# Designing a nanobody against a DUF5615 domain-containing protein

The target is a DUF5615 domain-containing protein from the Microgenomates group.

Target sequence: MSKKLKFIADESLEYSIVLWLRKLNYDVIAIAEDFPSLEDERVLEKATQETRIIITNDKDFGDLIFLKQLPHKGVVLLRFRTEVVKTKIKFLKSFLKNYSNKIINKFTVIDESKIRIRKSEDS

Starting nanobody: EVQLQASGGGLVQAGGSLRLSCAASRSIRRIMSTGWYRQAPGKQRELVASIDSEGITFYPDSVKGRFAISRDNAENTVYLQMNSLKPEDTAVYYCNTEEFPKRDFWGQGTQVTVSS

A model of the two together, with the target as the first chain:
């Protein structure tokens, strides 16, 4: 298999999840580390330029993708009801094992009950 | 303004089958997922089946292998085939369509009663 996925984590994502992804050898830029307070639209631009999948708890990225129709290289939106990071990691571990090859250029939403993946809209 | 109409419920003996239908009042363009939930008296509403725009389905272990969700886009209808029904499946079944980004549409529900 070629390269592991590249991510960008916005400030909404728990830092322990960033660390966990890096432990698995994913290339993760964390906005909180290098670009604090960067606005969501700018985060999306950076992710697109660097071919990174955004991983976020912030539903506003959905508005950017589908209401404003901004380009992206993939978005993974977490909508867990739990605040327990260990539980989020449990679901993310299974998710990455089974779907990592299906999320590039897709908008993906994950919660405790299901995963839903949607293709980007054509222009 | 989208209305979902769930139908096909009823009384059935254990081991029997039912097919639920969920028809949308018009085409829904930006579907993230469509699915079925159920709620028995005194219990929380739970997912029993979903299908996303990529065709990926999810089932909890309690129904896996017995229930099958399918979609007919020409009819704006989603179906739930329920086989090998058990008294524990007795509940009101609700269909749901999740429209991007975060708009949910819910049907009124249809009663399924499985007698022993």
């Amino acid at each position: 298999m070629s390269k592991k996925l590249k991510f960008i984590a916005d400030e909404s994502l728990e830092y322990s999840i960033v660390l966990w992804l890096r432990k698995l050898n994913y290339d993760v830029i964390a906005i909180a580390e290098d670009f604090p307070s960067l606005e969501d639209e700018r985060v999306l631009e950076k992710a697109t330029q660097e071919t990174r999948i955004i991983i976020t708890n912030d539903k506003d990225f959905g508005d950017l993708i589908f209401l404003k129709q901004l380009p992206h290289k993939g978005v993974v939106l977490l909508r867990f009801r739990t605040e327990v990071v260990k539980t989020k990691i449990k679901f993310l571990k299974s998710f990455l094992k089974n779907y990592s090859n299906k999320i590039i250029n897709k908008f993906t939403v994950i919660d405790e009950s299901k995963i839903r993946i949607r293709k980007s809209e054509d222009s | 303004e989208v209305q979902l109409q769930a139908s096909g419920g009823g009384l059935v003996q254990a081991g029997g089958s039912l097919r639920l239908s969920c028809a949308a009042s018009r085409s829904i363009r930006r579907i993230m997922s469509t699915g079925w939930y159920r709620q028995a008296p005194g219990k929380q509403r739970e997912l029993v089946a979903s299908i996303d725009s990529e065709g990926i389905t999810f089932y909890p272990d309690s129904v896996k292998g017995r229930f099958a969700i399918s979609r007919d886009n020409a009819e704006n209808t989603v179906y739930l085939q329920m086989n090998s029904l058990k008294p524990e499946d007795t509940a009101v079944y609700y269909c749901n369509t999740e429209e991007f980004p975060k708009r949910d549409f819910w049907g009124q529900g249809t009663q399924v009663t499985v007698s022993s």

However believable they seem, all structures and binding effects here are computed, not measured.

## Candidate 1

In the binder's CDR1, Arg29 goes to Ser and Ser33 to Tyr. Arg29's backbone hydrogen-bonds to target Arg118, while Ser33 bonds to target Lys114 and rests against Arg116. The predicted effect is negative, so the starting design remains the template, the basis for further substitutions. No reliable binding arrangement emerges, perhaps because tyrosine crowds the serine's site.

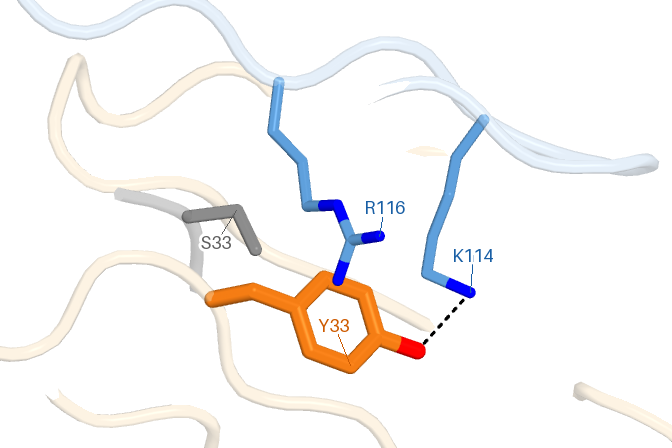
Binder Ser33 to Tyr near target Lys114 and Arg116, with the old side chain gray, the new one orange and target residues blue. Only one of the repeated predictions is pictured each time, with dashes for its possible hydrogen bonds; the description keeps to bonds found in a majority of the models.

## Candidate 2

Binder Phe58, a CDR2 residue lying against target Lys114 and Ile115, becomes Asn. This is predicted to be strongly advantageous, and it becomes the template. Asn58 still touches Lys114 and hydrogen-bonds to the Ile115 backbone. An amide can satisfy an exposed strand backbone as a phenyl ring cannot, which probably explains the gain. Meanwhile, binder Glu54 trades its bond to the target Lys119 backbone for a salt bridge with Lys106.

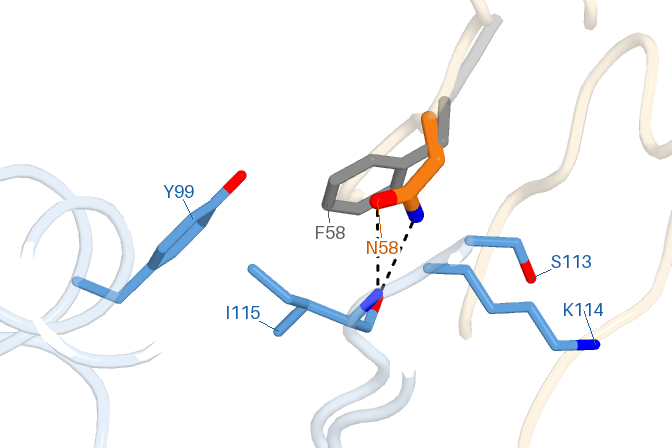
Binder Phe58 to Asn beside target Lys114 and Ile115.

## Candidate 3

Binder Met32, Phe100 and Lys102 all become Leu. Met32 contacts target Phe107, Val109, Arg116 and Arg118. In CDR3, Phe100 meets target Gly62, Phe66 and Phe107, while Lys102 has no lasting partner. The candidate is superior by the score, and all three substitutions carry forward.

Leu32 retains Val109 and Arg116, Leu100 meets Phe66, Phe107 and Arg118, and Leu102 grazes target Lys59, Leu77 and Arg79. Binder Arg30 now rests on Phe66 and bonds to its backbone, though Glu54 loses its salt bridge. Leucine may suit this partly hydrophobic surface, but no single substitution can take the credit.

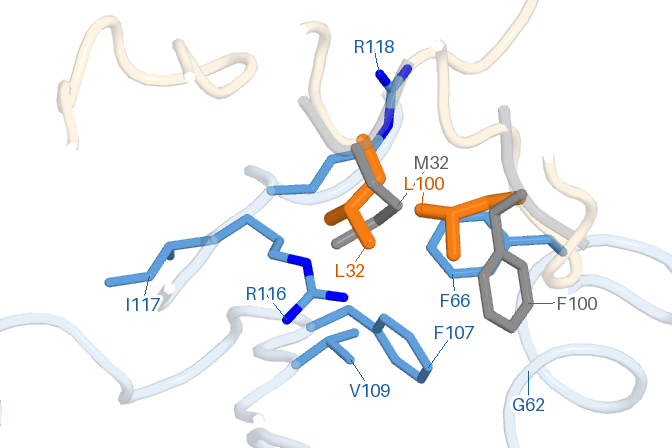
Binder Met32 to Leu and Phe100 to Leu among target Phe66, Phe107, Val109 and Arg116.

## Candidate 4

Binder Asn96, in CDR3 and just reaching target Lys114, becomes Glu. The substitution is predicted to be tolerated without real gain, so the template keeps Asn96. Glu96 forms a salt bridge with Lys114, and binder Arg29 forms another with target Glu121. The cost of stripping water from these charges may cancel their attraction.

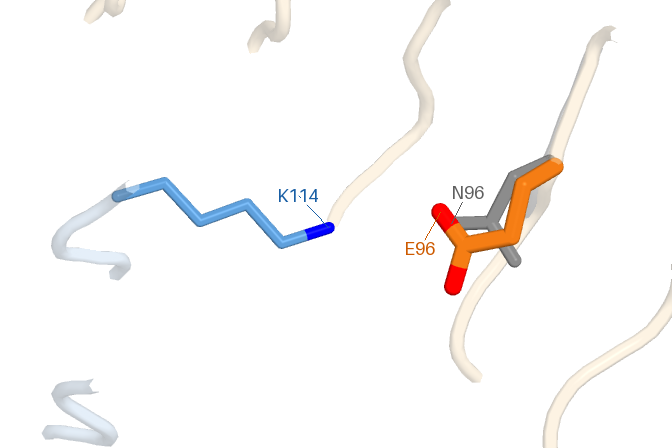
Binder Asn96 to Glu beside target Lys114.

## Candidate 5

The binder substitutions are Asp52 to Phe and Leu100 to His. Asp52, in CDR2, lies against target Arg116 and bonds to the Ile117 backbone; Leu100 touches target Phe66, Phe107 and Arg118. The pair is predicted to be severely damaging and is discarded. The complex cannot be modelled with confidence. Removing a hydrogen-bonding group or bringing polarity to an aromatic patch could be responsible.

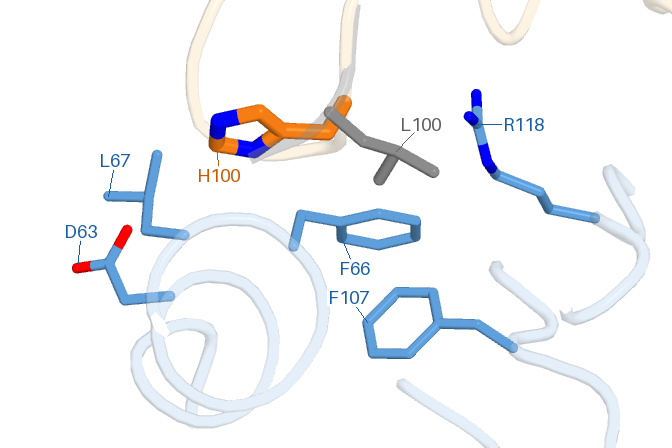
Binder Leu100 to His near target Phe66, Phe107 and Arg118.

## Candidate 6

Binder Leu102, brushing target Lys59, Leu77 and Arg79, is shortened to Val. The result is inferior by the score, and leucine stays. Valine still grazes Leu77 and Arg79 but misses Lys59, so reach may matter, although such faint contacts explain little.

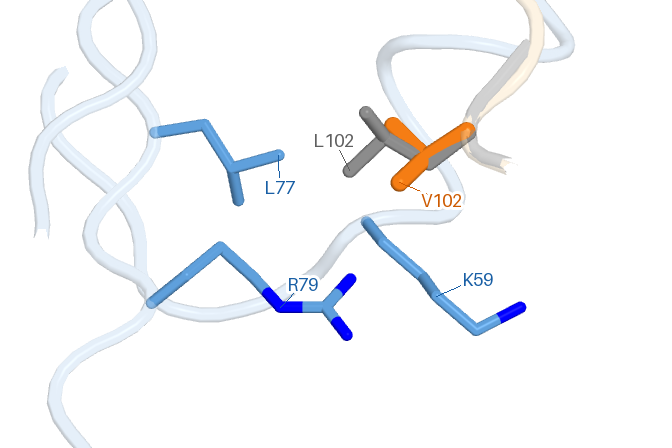
Binder Leu102 to Val near target Lys59, Leu77 and Arg79.

## Candidate 7

Binder Asp52 goes to Ser, Glu54 to Ile and Leu100 back to Phe. Asp52 holds target Arg116 and Ile117, Glu54 lies along Ile117 and Lys119, and Leu100 occupies the aromatic patch. The predicted effect is strongly negative, leaving the template unchanged. The binder's placement is uncertain. Since earlier designs accommodate Phe100, suspicion leans toward the CDR2 substitutions.

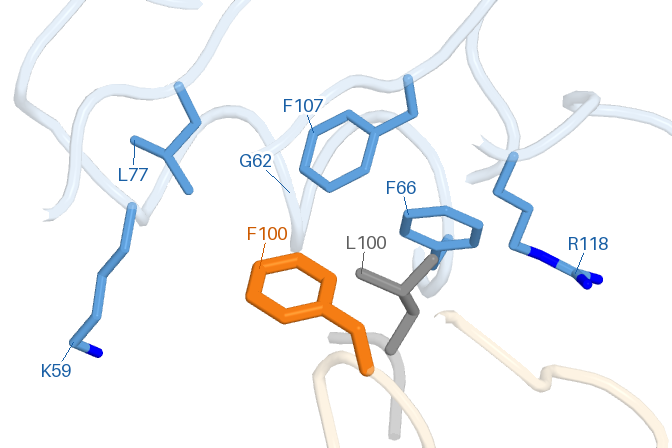
Binder Leu100 to Phe near target Phe66, Phe107 and Arg118.

## Candidate 8

Two binder serines change: Ser33 to Trp and Ser53 to Val. The first touches target Arg116, and the second bonds to the target Ile117 backbone. Far inferior by the score, this candidate is dropped. It has no dependable modelled complex. Tryptophan may be too large, and valine lacks a hydroxyl for hydrogen bonding.

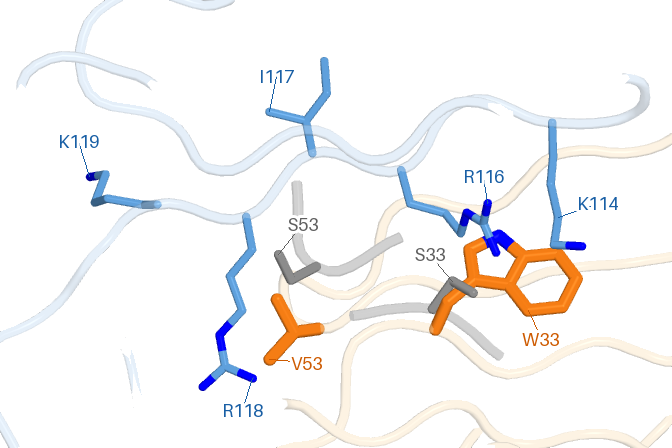
Binder Ser33 to Trp and Ser53 to Val along target Arg116 and Ile117.

## Candidate 9

Binder Arg30, which holds target Phe66, becomes His, and Leu32, against target Val109 and Arg116, becomes Ser. Together they are predicted to be highly damaging, and neither is kept. No convincing fit is found. Histidine may lack arginine's reach, while serine gives up hydrophobic surface.

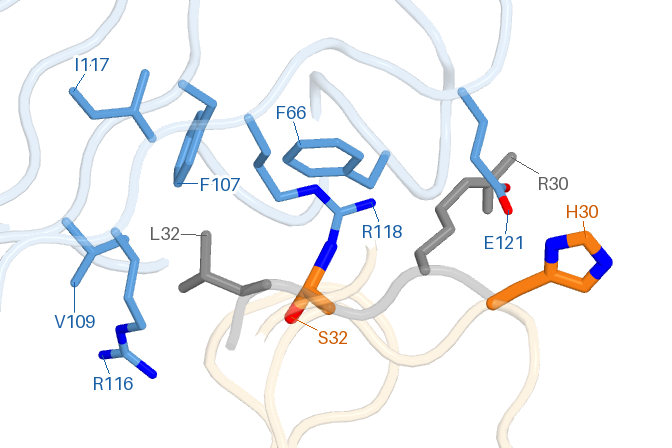
Binder Arg30 to His and Leu32 to Ser near target Phe66, Val109 and Arg116.

## Candidate 10

Here binder Leu32 goes to Glu, Ser53 to Gln and Ile56 to Leu. On the target, Leu32 touches Val109 and Arg116, Ser53 bonds to Ile117, and Ile56 covers Tyr99 and Ile117. The predicted effect is sharply negative, and the template stands. The new contacts are unresolved, but a charge beside Val109 or a long side chain at position 53 could disturb the fit.

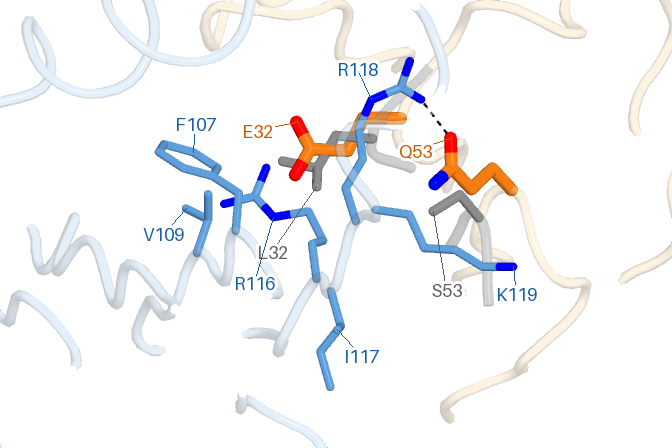
Binder Leu32 to Glu and Ser53 to Gln near target Val109, Arg116 and Ile117.

## Candidate 11

Binder Asp52 becomes Leu and Glu54 becomes Asp. Between them, the old residues contact target Arg116, Ile117 and Lys119. By the score the pair is much inferior, and it is set aside. Leu52 still touches Arg116 but loses the bond to the Ile117 backbone, and the shorter Asp54 has no persistent contact. Binder Arg30, Leu47 and Ile56 also lose packing against target Phe66, Lys114 and Tyr99 respectively, suggesting that CDR2 helps position the whole binder.

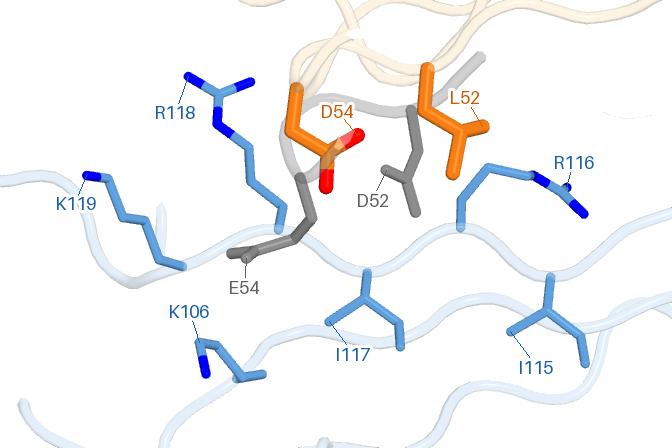
Binder Asp52 to Leu and Glu54 to Asp along target Arg116, Ile117 and Lys119.

## Candidate 12

Binder Arg29 goes to Tyr, while Ser33 and Ser50 both go to Thr. Ser33 rests on target Arg116; Arg29 and Ser50 only skim target Arg118 and Lys114 respectively. The combination is predicted to be very damaging and is not adopted. No trustworthy arrangement results, possibly because threonine's extra methyl group finds no room.

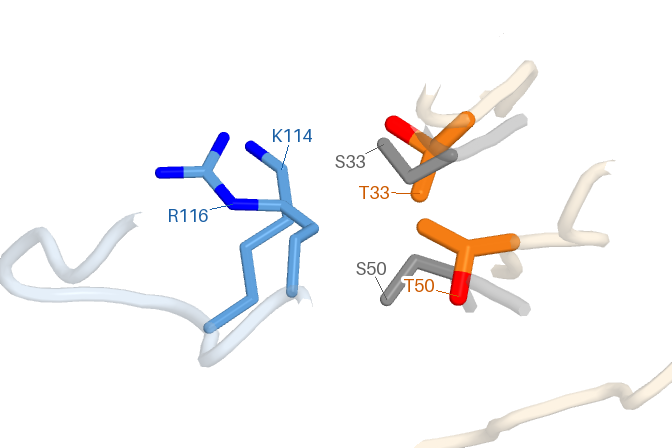
Binder Ser33 to Thr and Ser50 to Thr near target Lys114 and Arg116.

## Candidate 13

The binder substitutions are Arg30 to Thr, Leu32 to Phe and Leu102 to Tyr. On the target, Arg30 holds Phe66, Leu32 meets Val109 and Arg116, and Leu102 brushes Lys59, Leu77 and Arg79. With a strongly negative predicted effect, none carries forward.

Thr30 loses Phe66 and only skims target Arg118, Phe32 adds target Ile117 and Arg118, and Tyr102 grazes Arg79 and Val109. Arg118 also loses its backbone hydrogen bond with binder Ile31 and its contact with binder Leu100. The combination may displace CDR1.

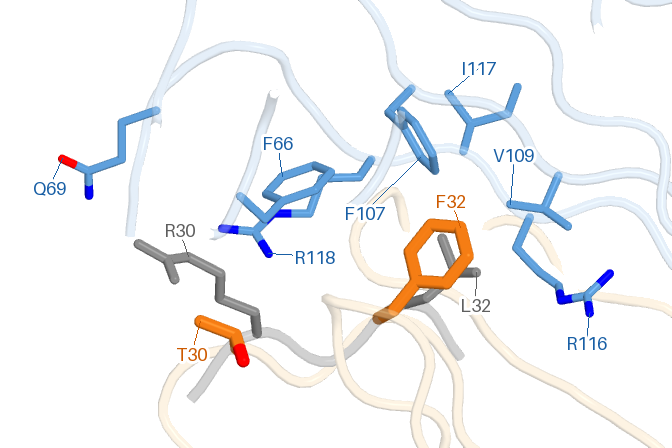
Binder Leu32 to Phe and Arg30 to Thr near target Phe66, Val109 and Arg118.

## Candidate 14

Binder Ser33 goes to Leu, Glu98 to Gly and Leu100 to His. Ser33 touches target Arg116, Glu98 in CDR3 forms salt bridges with target Lys114 and Arg116, and Leu100 covers the aromatic patch. This candidate is far inferior by the score, so the template holds. Its geometry is uncertain. Glycine cannot form salt bridges, but either accompanying substitution could also contribute.

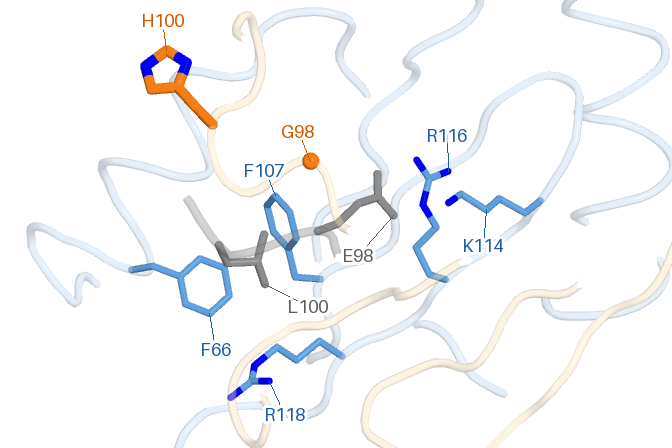
Binder Leu100 to His and Glu98 to Gly, overlaid on the template's pose, near target Phe66, Phe107, Lys114 and Arg116.

## Candidate 15

Binder Thr34, in CDR1 without a regular target partner, becomes Glu, and Glu54, against target Ile117 and Lys119, becomes Ile. The predicted effect is positive, and both enter the template. Glu34 likewise makes no lasting contact, while Ile54 keeps both neighbours. Isoleucine may better match their hydrocarbon portions, although an indirect benefit from Glu34 is possible. Ile54 also appears in candidate 7, which makes losing Asp52 the likelier problem there.

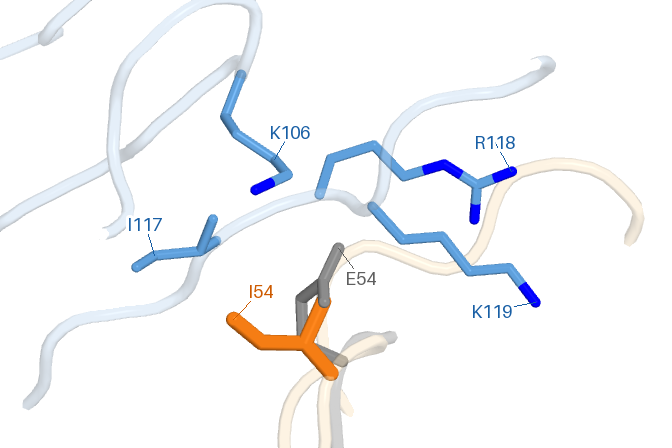
Binder Glu54 to Ile beside target Ile117 and Lys119.

## Candidate 16

Binder Leu100, against target Phe66, Phe107 and Arg118, becomes Tyr. This is predicted to be severely damaging, and leucine is retained. Yet Tyr100 touches both aromatic rings and hydrogen-bonds to target Asp63 and the backbones of Lys59, Gly62 and Asp63. Binder Leu32, Ser33 and Leu102 gain contacts too. However, position 100 loses Arg118, and binder Arg30 and Ile56 lose packing against target Phe66 and Ile117 respectively. The ring may shift the binder, but the contacts do not explain so large a penalty.

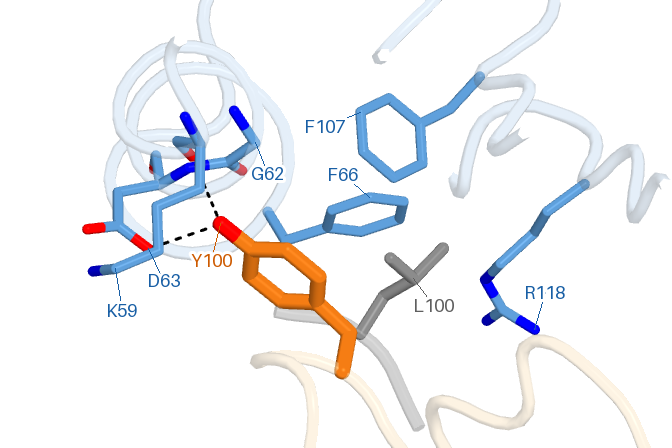
Binder Leu100 to Tyr among target Lys59, Gly62, Asp63, Phe66 and Phe107.

## What the target wants from a binder

The best design is candidate 15, far superior to the start by the score and with a confidently predicted interface. It carries Met32 to Leu, Thr34 to Glu, Glu54 to Ile, Phe58 to Asn, Phe100 to Leu and Lys102 to Leu.

Final sequence: EVQLQASGGGLVQAGGSLRLSCAASRSIRRILSEGWYRQAPGKQRELVASIDSIGITNYPDSVKGRFAISRDNAENTVYLQMNSLKPEDTAVYYCNTEELPLRDFWGQGTQVTVSS

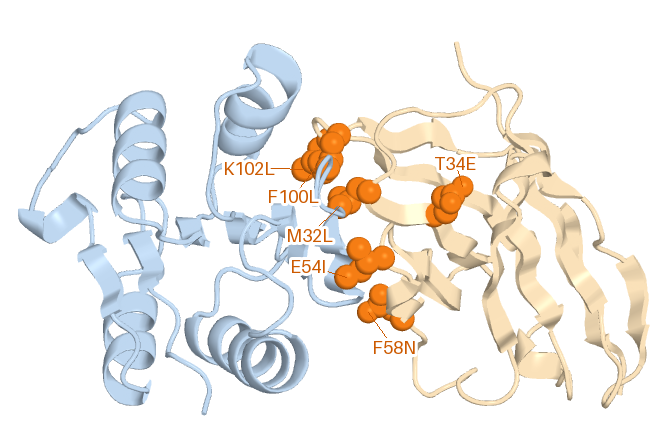
The final complex, with the target pale blue, the binder pale orange and side chains that differ from the start as orange spheres.

The predictions favor short polar binder residues along the target's Lys114 to Arg118 strand: Asn58 bonds to the backbone of Ile115, and Asp52 and Ser53 to that of Ile117. Binder Ile54 and Ile56 add hydrophobic packing nearby, and the Ile31 backbone engages target Arg118. Binder Glu98 pairs with the positive charges of target Lys114 and Arg116, while framework Tyr37 and Leu47 also contact Lys114.

Around target Phe66, Phe107 and Val109, the predictions favor a long Arg30 and medium-sized hydrophobic Leu32 and Leu100 on the binder, with Leu102 at the margin. They disfavor Tyr100 and Val102. Enlarging Ser33 or Ser53, making position 32 polar, introducing His100, or replacing Arg30, Asp52 or Glu98 also looks unfavorable, though that evidence comes only from combined substitutions. Extra hydrogen bonds or salt bridges do not by themselves ensure better predicted binding.